Scientist: The target is a PTS EIIA type-4 domain-containing protein from Eubacteriales.

Its sequence is: MIIITGHGKFASGIKSSLNLIVGEYKFLKVVDFTEEKTPRDLKEEIQLLVNENIESKTYIFTDLAGGTPFKVSSELKLENKNIEVFCGTNLPMVVESTMMESLGCEIDIEAIKETGINSIKPKKKIIEFCEDGI

The starting minibinder is: GRLTFREAVRRMEELVAELEALKGKDDRRMIRLGREFFRIAIRAPEDLEAQSAALRERYRRSVPAAMKILREAGLLMDLGGIKDLRQ

Co-folded model of the target and the binder:
């Protein structure tokens, strides 16, 4: 199972883009942290989804490290070994994770982190140009 | 034609070897081979558990191997619309 959760429509927005790239999957869930929800409400919503998937790994993708979605997801991880949690989520991280899950393969946490970092590219050509090698 | 699961896994393994050999040399061809790889992998039977343990293991090794090569080449996100690879 993959859960996306973040402030406002972060999760819904990511899902919208993801559906265009990889299609729709029943294992992909979103939980928006909107202004009417308390942290307890958010945690309970995520817990209900995790409880539907108790025998398999659940990967939770959150927006900000200092945010409530990450905090409550991290609390759930302390209570359940089958939960992995990311913060600083970008679209490539979720694309790769969805591809792996859809193919019945275990998601590699370090590979997803690498994908997130390596997807940030504005200076790649400048570095190549500045090479004194010359 | 249609590939059996065994034929699909064998072709996936061949594509991993081809991707490894092309890494850093021919990005366009790597993208084309990567798309072929995932087209085959997506079409593989959903009943993966119904296959022999040996075939399941080969499938499960091939997918991360292709992903790793394409990721390290910086091409994994360049494969285009993955949903369009379904039948």
């Amino acid at each position: 199972m993959i859960i996306i959760t973040g402030h406002g429509k972060f999760a819904s927005g990511i899902k919208s883009s993801l559906n265009l790239i990889v299609g729709e999957y029943k294992f992909l869930k979103v939980v928006d942290f909107t202004e009417e929800k308390t942290p307890r409400d958010l945690k309970e919503e995520i817990q209900l989804l995790v409880n539907e998937n108790i025998e398999s790994k659940t990967y939770i993708f959150t927006d900000l490290a200092g945010g409530t979605p990450f905090k409550v997801s991290s609390e759930l991880k302390l209570e359940n070994k089958n939960i992995e949690v990311f913060c600083g989520t970008n679209l490539p991280m979720v694309v790769e994770s969805t591809m792996m899950e859809s193919l019945g393969c275990e998601i590699d946490i370090e590979a997803i982190k690498e994908t997130g970092i390596n997807s940030i590219k504005p200076k790649k050509k400048i570095i190549e140009f500045c090479e004194d090698g010359i | 034609g249609r590939l059996t699961f065994r034929e699909a896994v064998r072709r996936m393994e061949e594509l991993v070897a081809e991707l490894e050999a092309l890494k850093g040399k021919d990005d366009r061809r790597m993208i084309r081979l990567g798309r072929e790889f995932f087209r085959i992998a997506i079409r593989a039977p959903e009943d993966l558990e119904a296959q022999s343990a040996a075939l399941r293991e080969r499938y499960r090794r091939s997918v991360p191997a292709a992903m790793k090569i394409l990721r390290e080449a910086g091409l994994l996100m360049d494969l285009g619309g993955i949903k369009d690879l379904r039948q």

All structures and effects discussed here are a model's predictions, plausible but not checked by experiment.

What does p.Lys83Ile do in the binder's fourth helix?

Colleague: The modelled interaction gets weaker. Lys83 lies along target residues Leu20 to Gly23 and forms a backbone-to-backbone hydrogen bond with Ile21. Isoleucine loses both the bond and the packing with Ile21, perhaps because its branched side chain shifts the backbone.

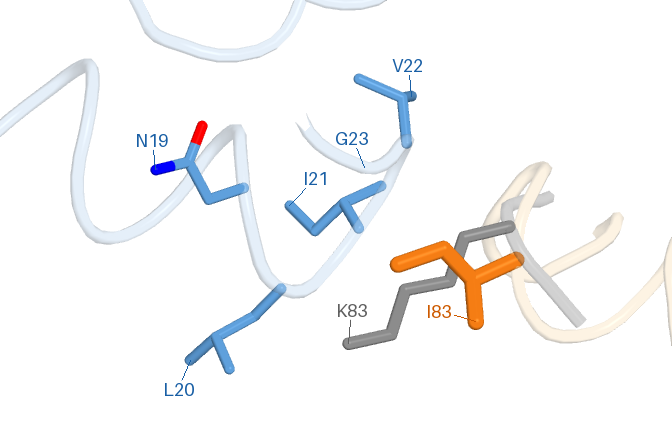
Binder p.Lys83Ile beside target Leu20 to Gly23, with the old side chain gray, the new one orange and target residues blue. The close-ups each come from a single predicted structure, whose polar contacts are dashed; the text counts only contacts that most of the models share.

Scientist: What about p.Arg60Tyr in the third helix?

Colleague: Predicted affinity hardly changes, so arginine stays. Arg60 only grazes the target's Gly104 and Cys105. The tyrosine ring rests more fully against that loop, to no evident benefit.

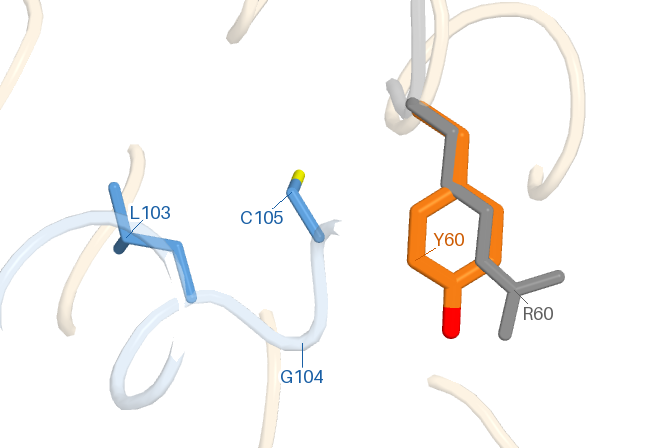
Binder p.Arg60Tyr near target Gly104 and Cys105.

Scientist: And p.Met77Glu, in the loop after that helix?

Colleague: It is expected to reduce affinity. Met77 sits against the target's Pro92 and Val95, whereas glutamate just brushes Pro92 and Ser119. A charge probably suits this nonpolar patch poorly. Binder Tyr59 also loses its hydrogen bond to the target's Leu103 backbone, and binder Arg86 its packing against Tyr25.

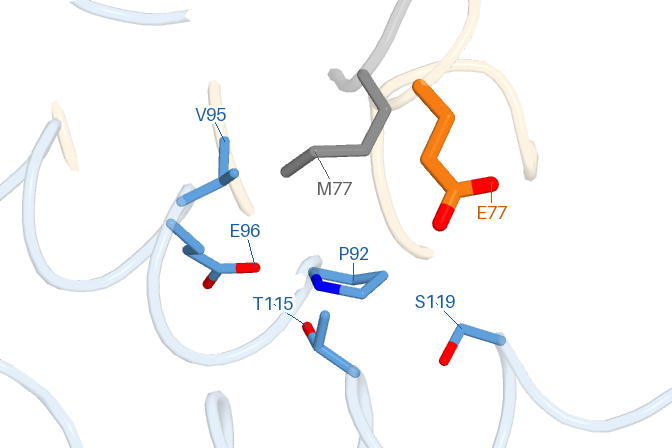
Binder p.Met77Glu with target Pro92, Val95 and Ser119.

Scientist: How does p.Met77Phe compare with the baseline?

Colleague: The modelled interaction is about as strong, and Met77 stays. Phenylalanine, also hydrophobic, covers the target's Pro92 and Val95 and reaches Thr115. Elsewhere, binder Asp78 gains a salt bridge to target Lys123, while binder Arg71 loses contact with target Glu114.

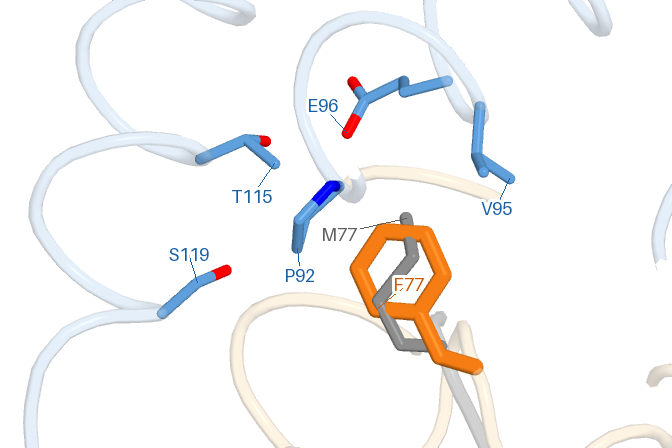
Binder p.Met77Phe with target Pro92, Val95 and Thr115.

Scientist: What happens with p.Lys83Trp?

Colleague: The modelled interaction gets far weaker. The binder can no longer be placed reliably, so its new contacts are unknown. The bulky ring may not fit where the slender lysine follows the target's Leu20 to Gly23.

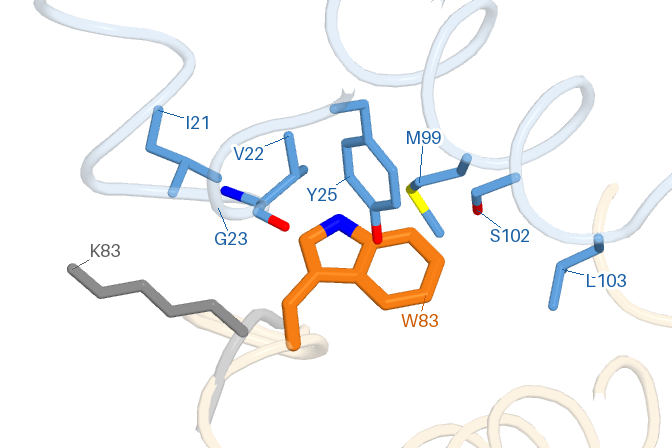
Binder p.Lys83Trp, laid onto the earlier design's pose, near target Ile21, Val22 and Tyr25.

Scientist: And p.Gly81Ala, in the loop before the fourth helix?

Colleague: This is expected to enhance affinity, and the mutant becomes the baseline. Glycine skims the target's Ile21, and alanine skims Leu20 too. Binder Arg60 gains a hydrogen bond to the target's Gly104 backbone, while binder Ile82 loses its packing against Val22. With so little direct contact, alanine may help by making the loop less flexible.

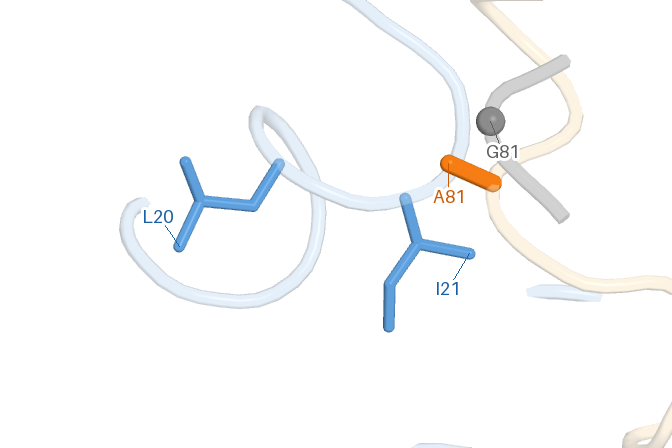
Binder p.Gly81Ala beside target Leu20 and Ile21.

Scientist: What does p.Ile31Leu do in the second helix?

Colleague: It leaves predicted affinity essentially unchanged and is not kept. Neither side chain has a lasting contact with the target.

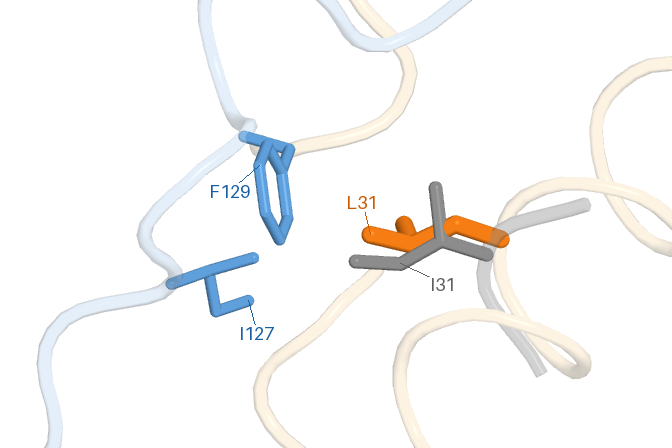
Binder p.Ile31Leu with target Ile127 and Phe129.

Scientist: And p.Pro45Val, in the same helix?

Colleague: The modelled interaction gets stronger, so Val45 joins Ala81 in the baseline. Proline and valine both rest against the target's Leu103, so the contacts do not explain the gain. Valine restores the backbone amide hydrogen that proline lacks, which might steady the helix.

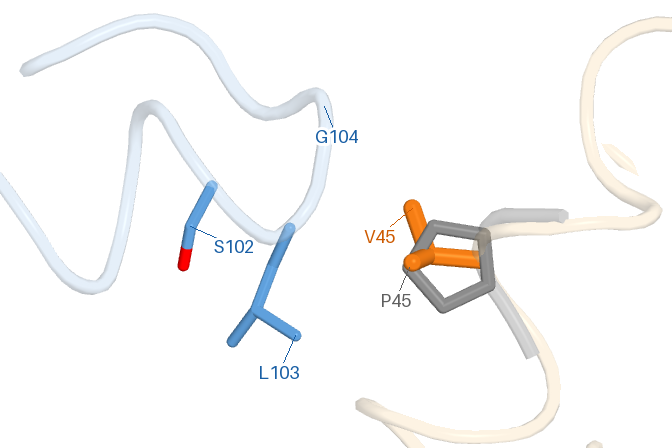
Binder p.Pro45Val near target Ser102, Leu103 and Gly104.

Scientist: How does p.Phe38Met fare?

Colleague: Expected affinity is much the same, and Phe38 stays. From the second helix, both side chains lean on the target's Met99 and Leu103, suggesting that this hydrophobic contact does not need a ring.

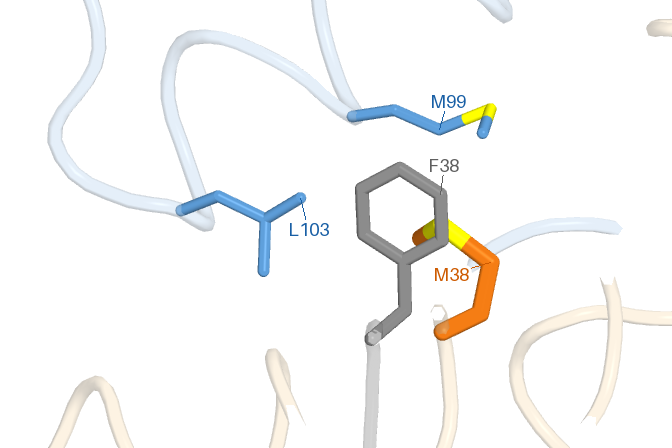
Binder p.Phe38Met with target Met99 and Leu103.

Scientist: What about p.Arg71His in the third helix?

Colleague: It is expected to reduce affinity sharply. In the baseline, Arg71 forms a salt bridge with the target's Glu96, touches Ala111 and hydrogen-bonds to Thr115. Histidine instead rests on Thr115 and bonds to Asn118. Being shorter and mostly neutral, it probably cannot replace the charge pair. Binder Lys83 also loses its packing against target Ile21.

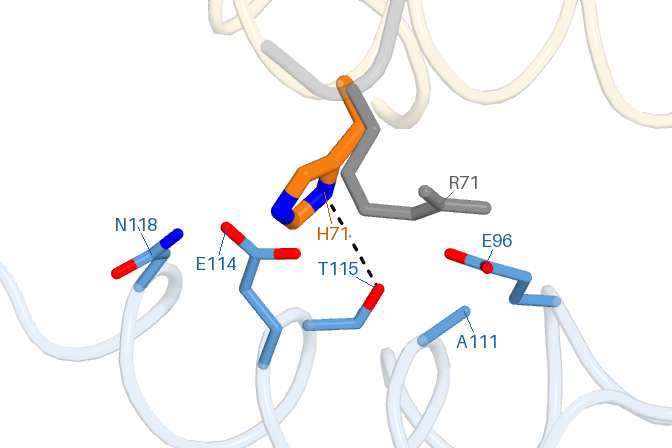
Binder p.Arg71His with target Glu96, Ala111, Thr115 and Asn118.

Scientist: Back in the loop, what does p.Ala81Pro do?

Colleague: The modelled interaction holds level, so Ala81 remains. Proline makes the same faint contacts with the target's Leu20 and Ile21. Both residues restrict the backbone more than glycine, which fits the idea that a firmer loop helps.

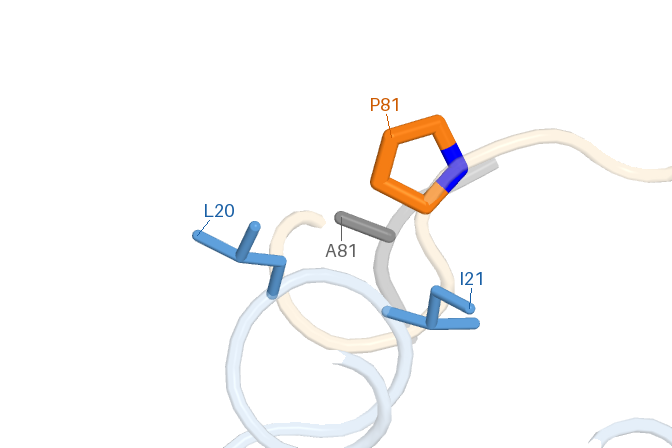
Binder p.Ala81Pro beside target Leu20 and Ile21.

Scientist: And p.Arg71Glu?

Colleague: Here the modelled interaction gets weaker. Like histidine, glutamate touches the target's Thr115 and bonds to Asn118, and binder Lys83 again loses its packing against Ile21. Both mutants lack the salt bridge to target Glu96, a likely shared cause, though the contacts do not show why histidine costs more.

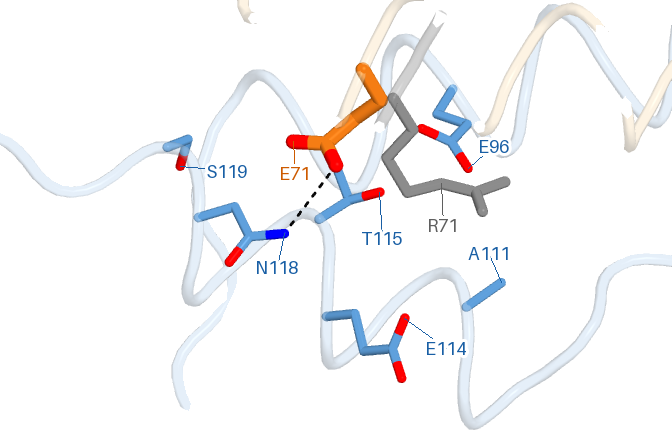
Binder p.Arg71Glu with target Glu96, Thr115 and Asn118.

Scientist: What comes of p.Ala41Lys in the second helix?

Colleague: A large reduction in affinity is expected. Ala41 lies just within reach of the target's Leu103, and the mutant has no dependable bound arrangement. A long, charged side chain may crowd that hydrophobic region.

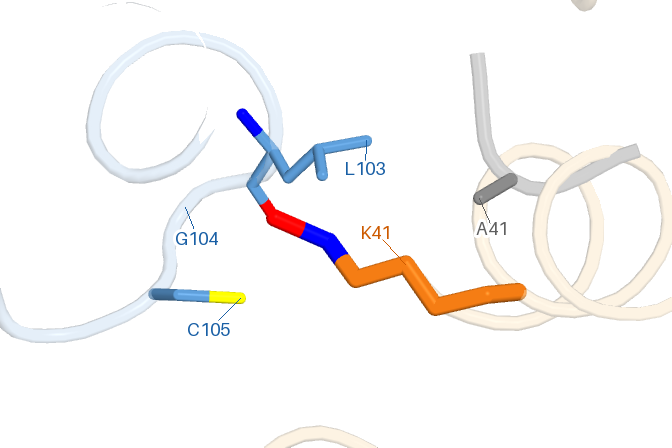
Binder p.Ala41Lys near target Leu103, Gly104 and Cys105.

Scientist: How about p.Arg60Glu?

Colleague: That weakens the modelled interaction. Arg60 now hydrogen-bonds to the target's Gly104 backbone and lies against Cys105, while glutamate only grazes them. It cannot donate that bond, and its negative charge may be unwelcome near backbone carbonyls, where neutral tyrosine is tolerated in the starting design.

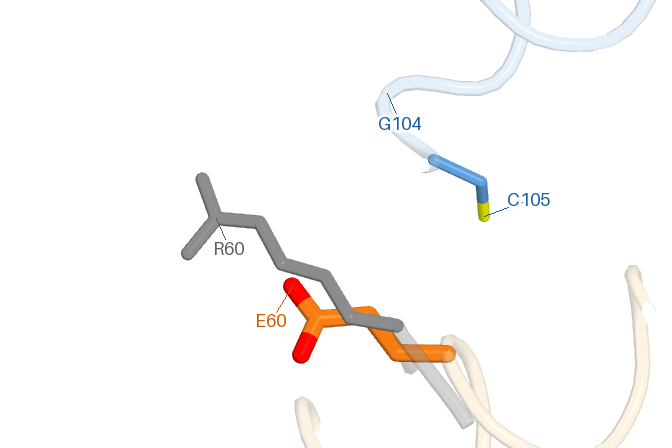
Binder p.Arg60Glu near target Gly104 and Cys105.

Scientist: What does p.Lys83Glu do?

Colleague: It is expected to reduce affinity. Glutamate keeps the backbone bond to the target's Ile21 and the contacts with Val22 and Gly23, but stops packing against Leu20 and Ile21. The bond alone thus seems insufficient, and lysine's longer hydrocarbon stretch probably fits this surface better.

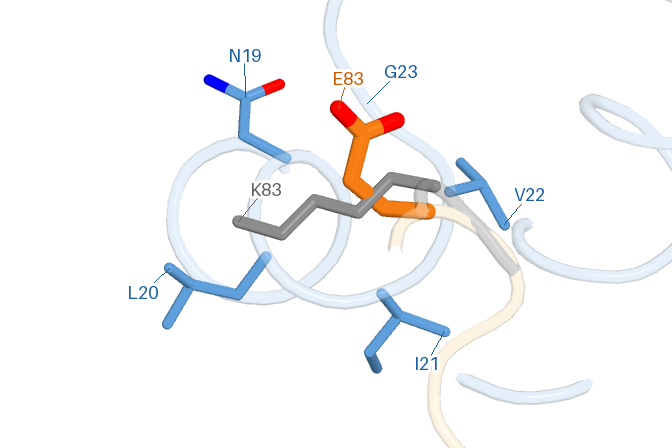
Binder p.Lys83Glu beside target Leu20 to Gly23.

Scientist: And p.Arg86Gln, further along the fourth helix?

Colleague: Little changes in predicted affinity, and Arg86 stays. Arginine lies against the target's Tyr25 and hydrogen-bonds to it, whereas glutamine scarcely reaches it. Binder Glu72 also comes near the like-charged target Glu114. The Tyr25 contact appears dispensable.

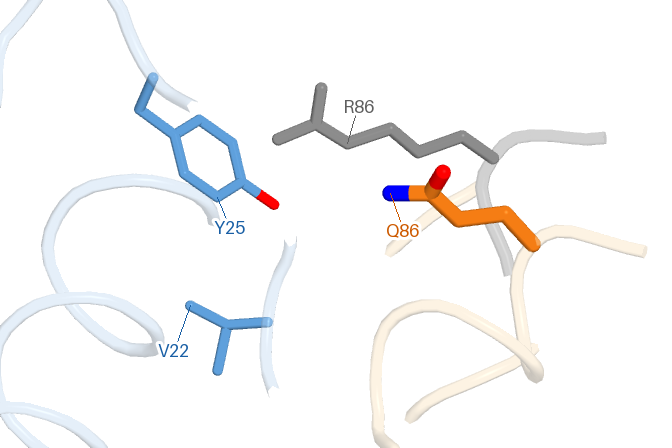
Binder p.Arg86Gln with target Val22 and Tyr25.

Scientist: What about p.Met77Leu?

Colleague: The modelled interaction is about the same, so the baseline stands. Leucine loses the target's Pro92 and only brushes Val95. Binder Met67 and Arg71 gain packing against target Glu96 as binder Leu76 loses it, Arg71 shifts its packing from Ala111 to Thr115, and binder Lys83 stops packing against Ile21. These changes may offset one another.

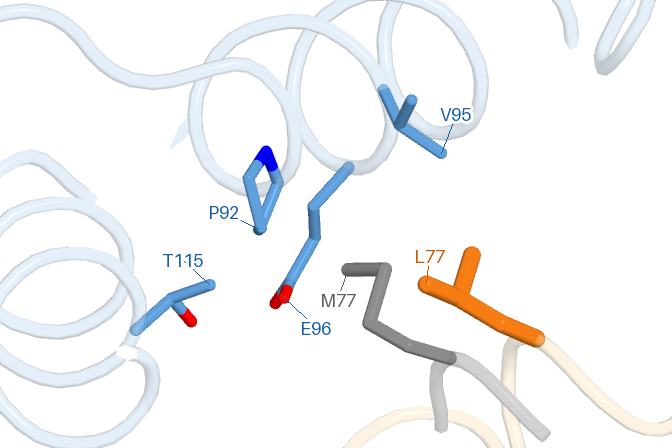
Binder p.Met77Leu with target Pro92, Val95, Glu96 and Thr115.

Scientist: Which design comes out best overall?

Colleague: The one carrying p.Pro45Val + p.Gly81Ala, whose modelled interaction is far stronger than the starting design's, with a confidently predicted interface.

Its sequence is: GRLTFREAVRRMEELVAELEALKGKDDRRMIRLGREFFRIAIRAVEDLEAQSAALRERYRRSVPAAMKILREAGLLMDLGAIKDLRQ

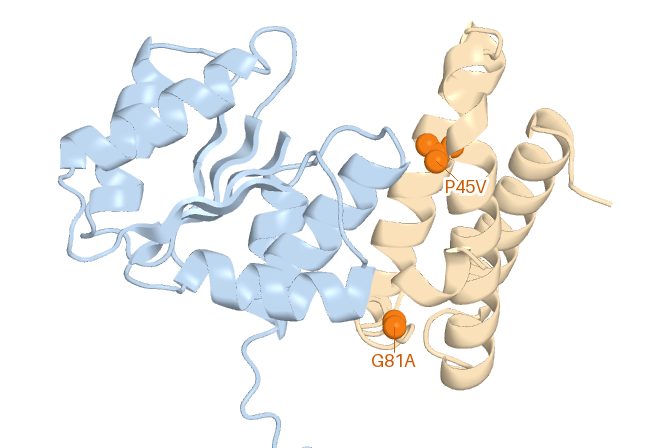
The whole final complex, with the target pale blue, the binder pale orange and the changed side chains, Val45 and Ala81, as orange spheres.

Scientist: So what does this target want from a binder?

Colleague: The predictions favor hydrophobic cover for the target's Met99, Met100 and Leu103, supplied by binder Phe38, Val45, Val63, Pro64 and Met67, with methionine serving equally at 38. Around that patch, binder Tyr59 and Arg60 hydrogen-bond to the target backbone at Leu103 and Gly104, and the backbones of binder Ile82 and Lys83 bond to target Ile21.

On the binder, they favor arginine at 71 to pair with the target's Glu96, slender lysine at 83, a nonpolar side chain at 77, valine over proline at 45, and alanine or proline over glycine at 81. Positions 31 and 86 tolerate the substitutions tried. They disfavor glutamate at 60, 71, 77 or 83 and isoleucine at 83, and most strongly histidine at 71, tryptophan at 83 and lysine in place of the small Ala41.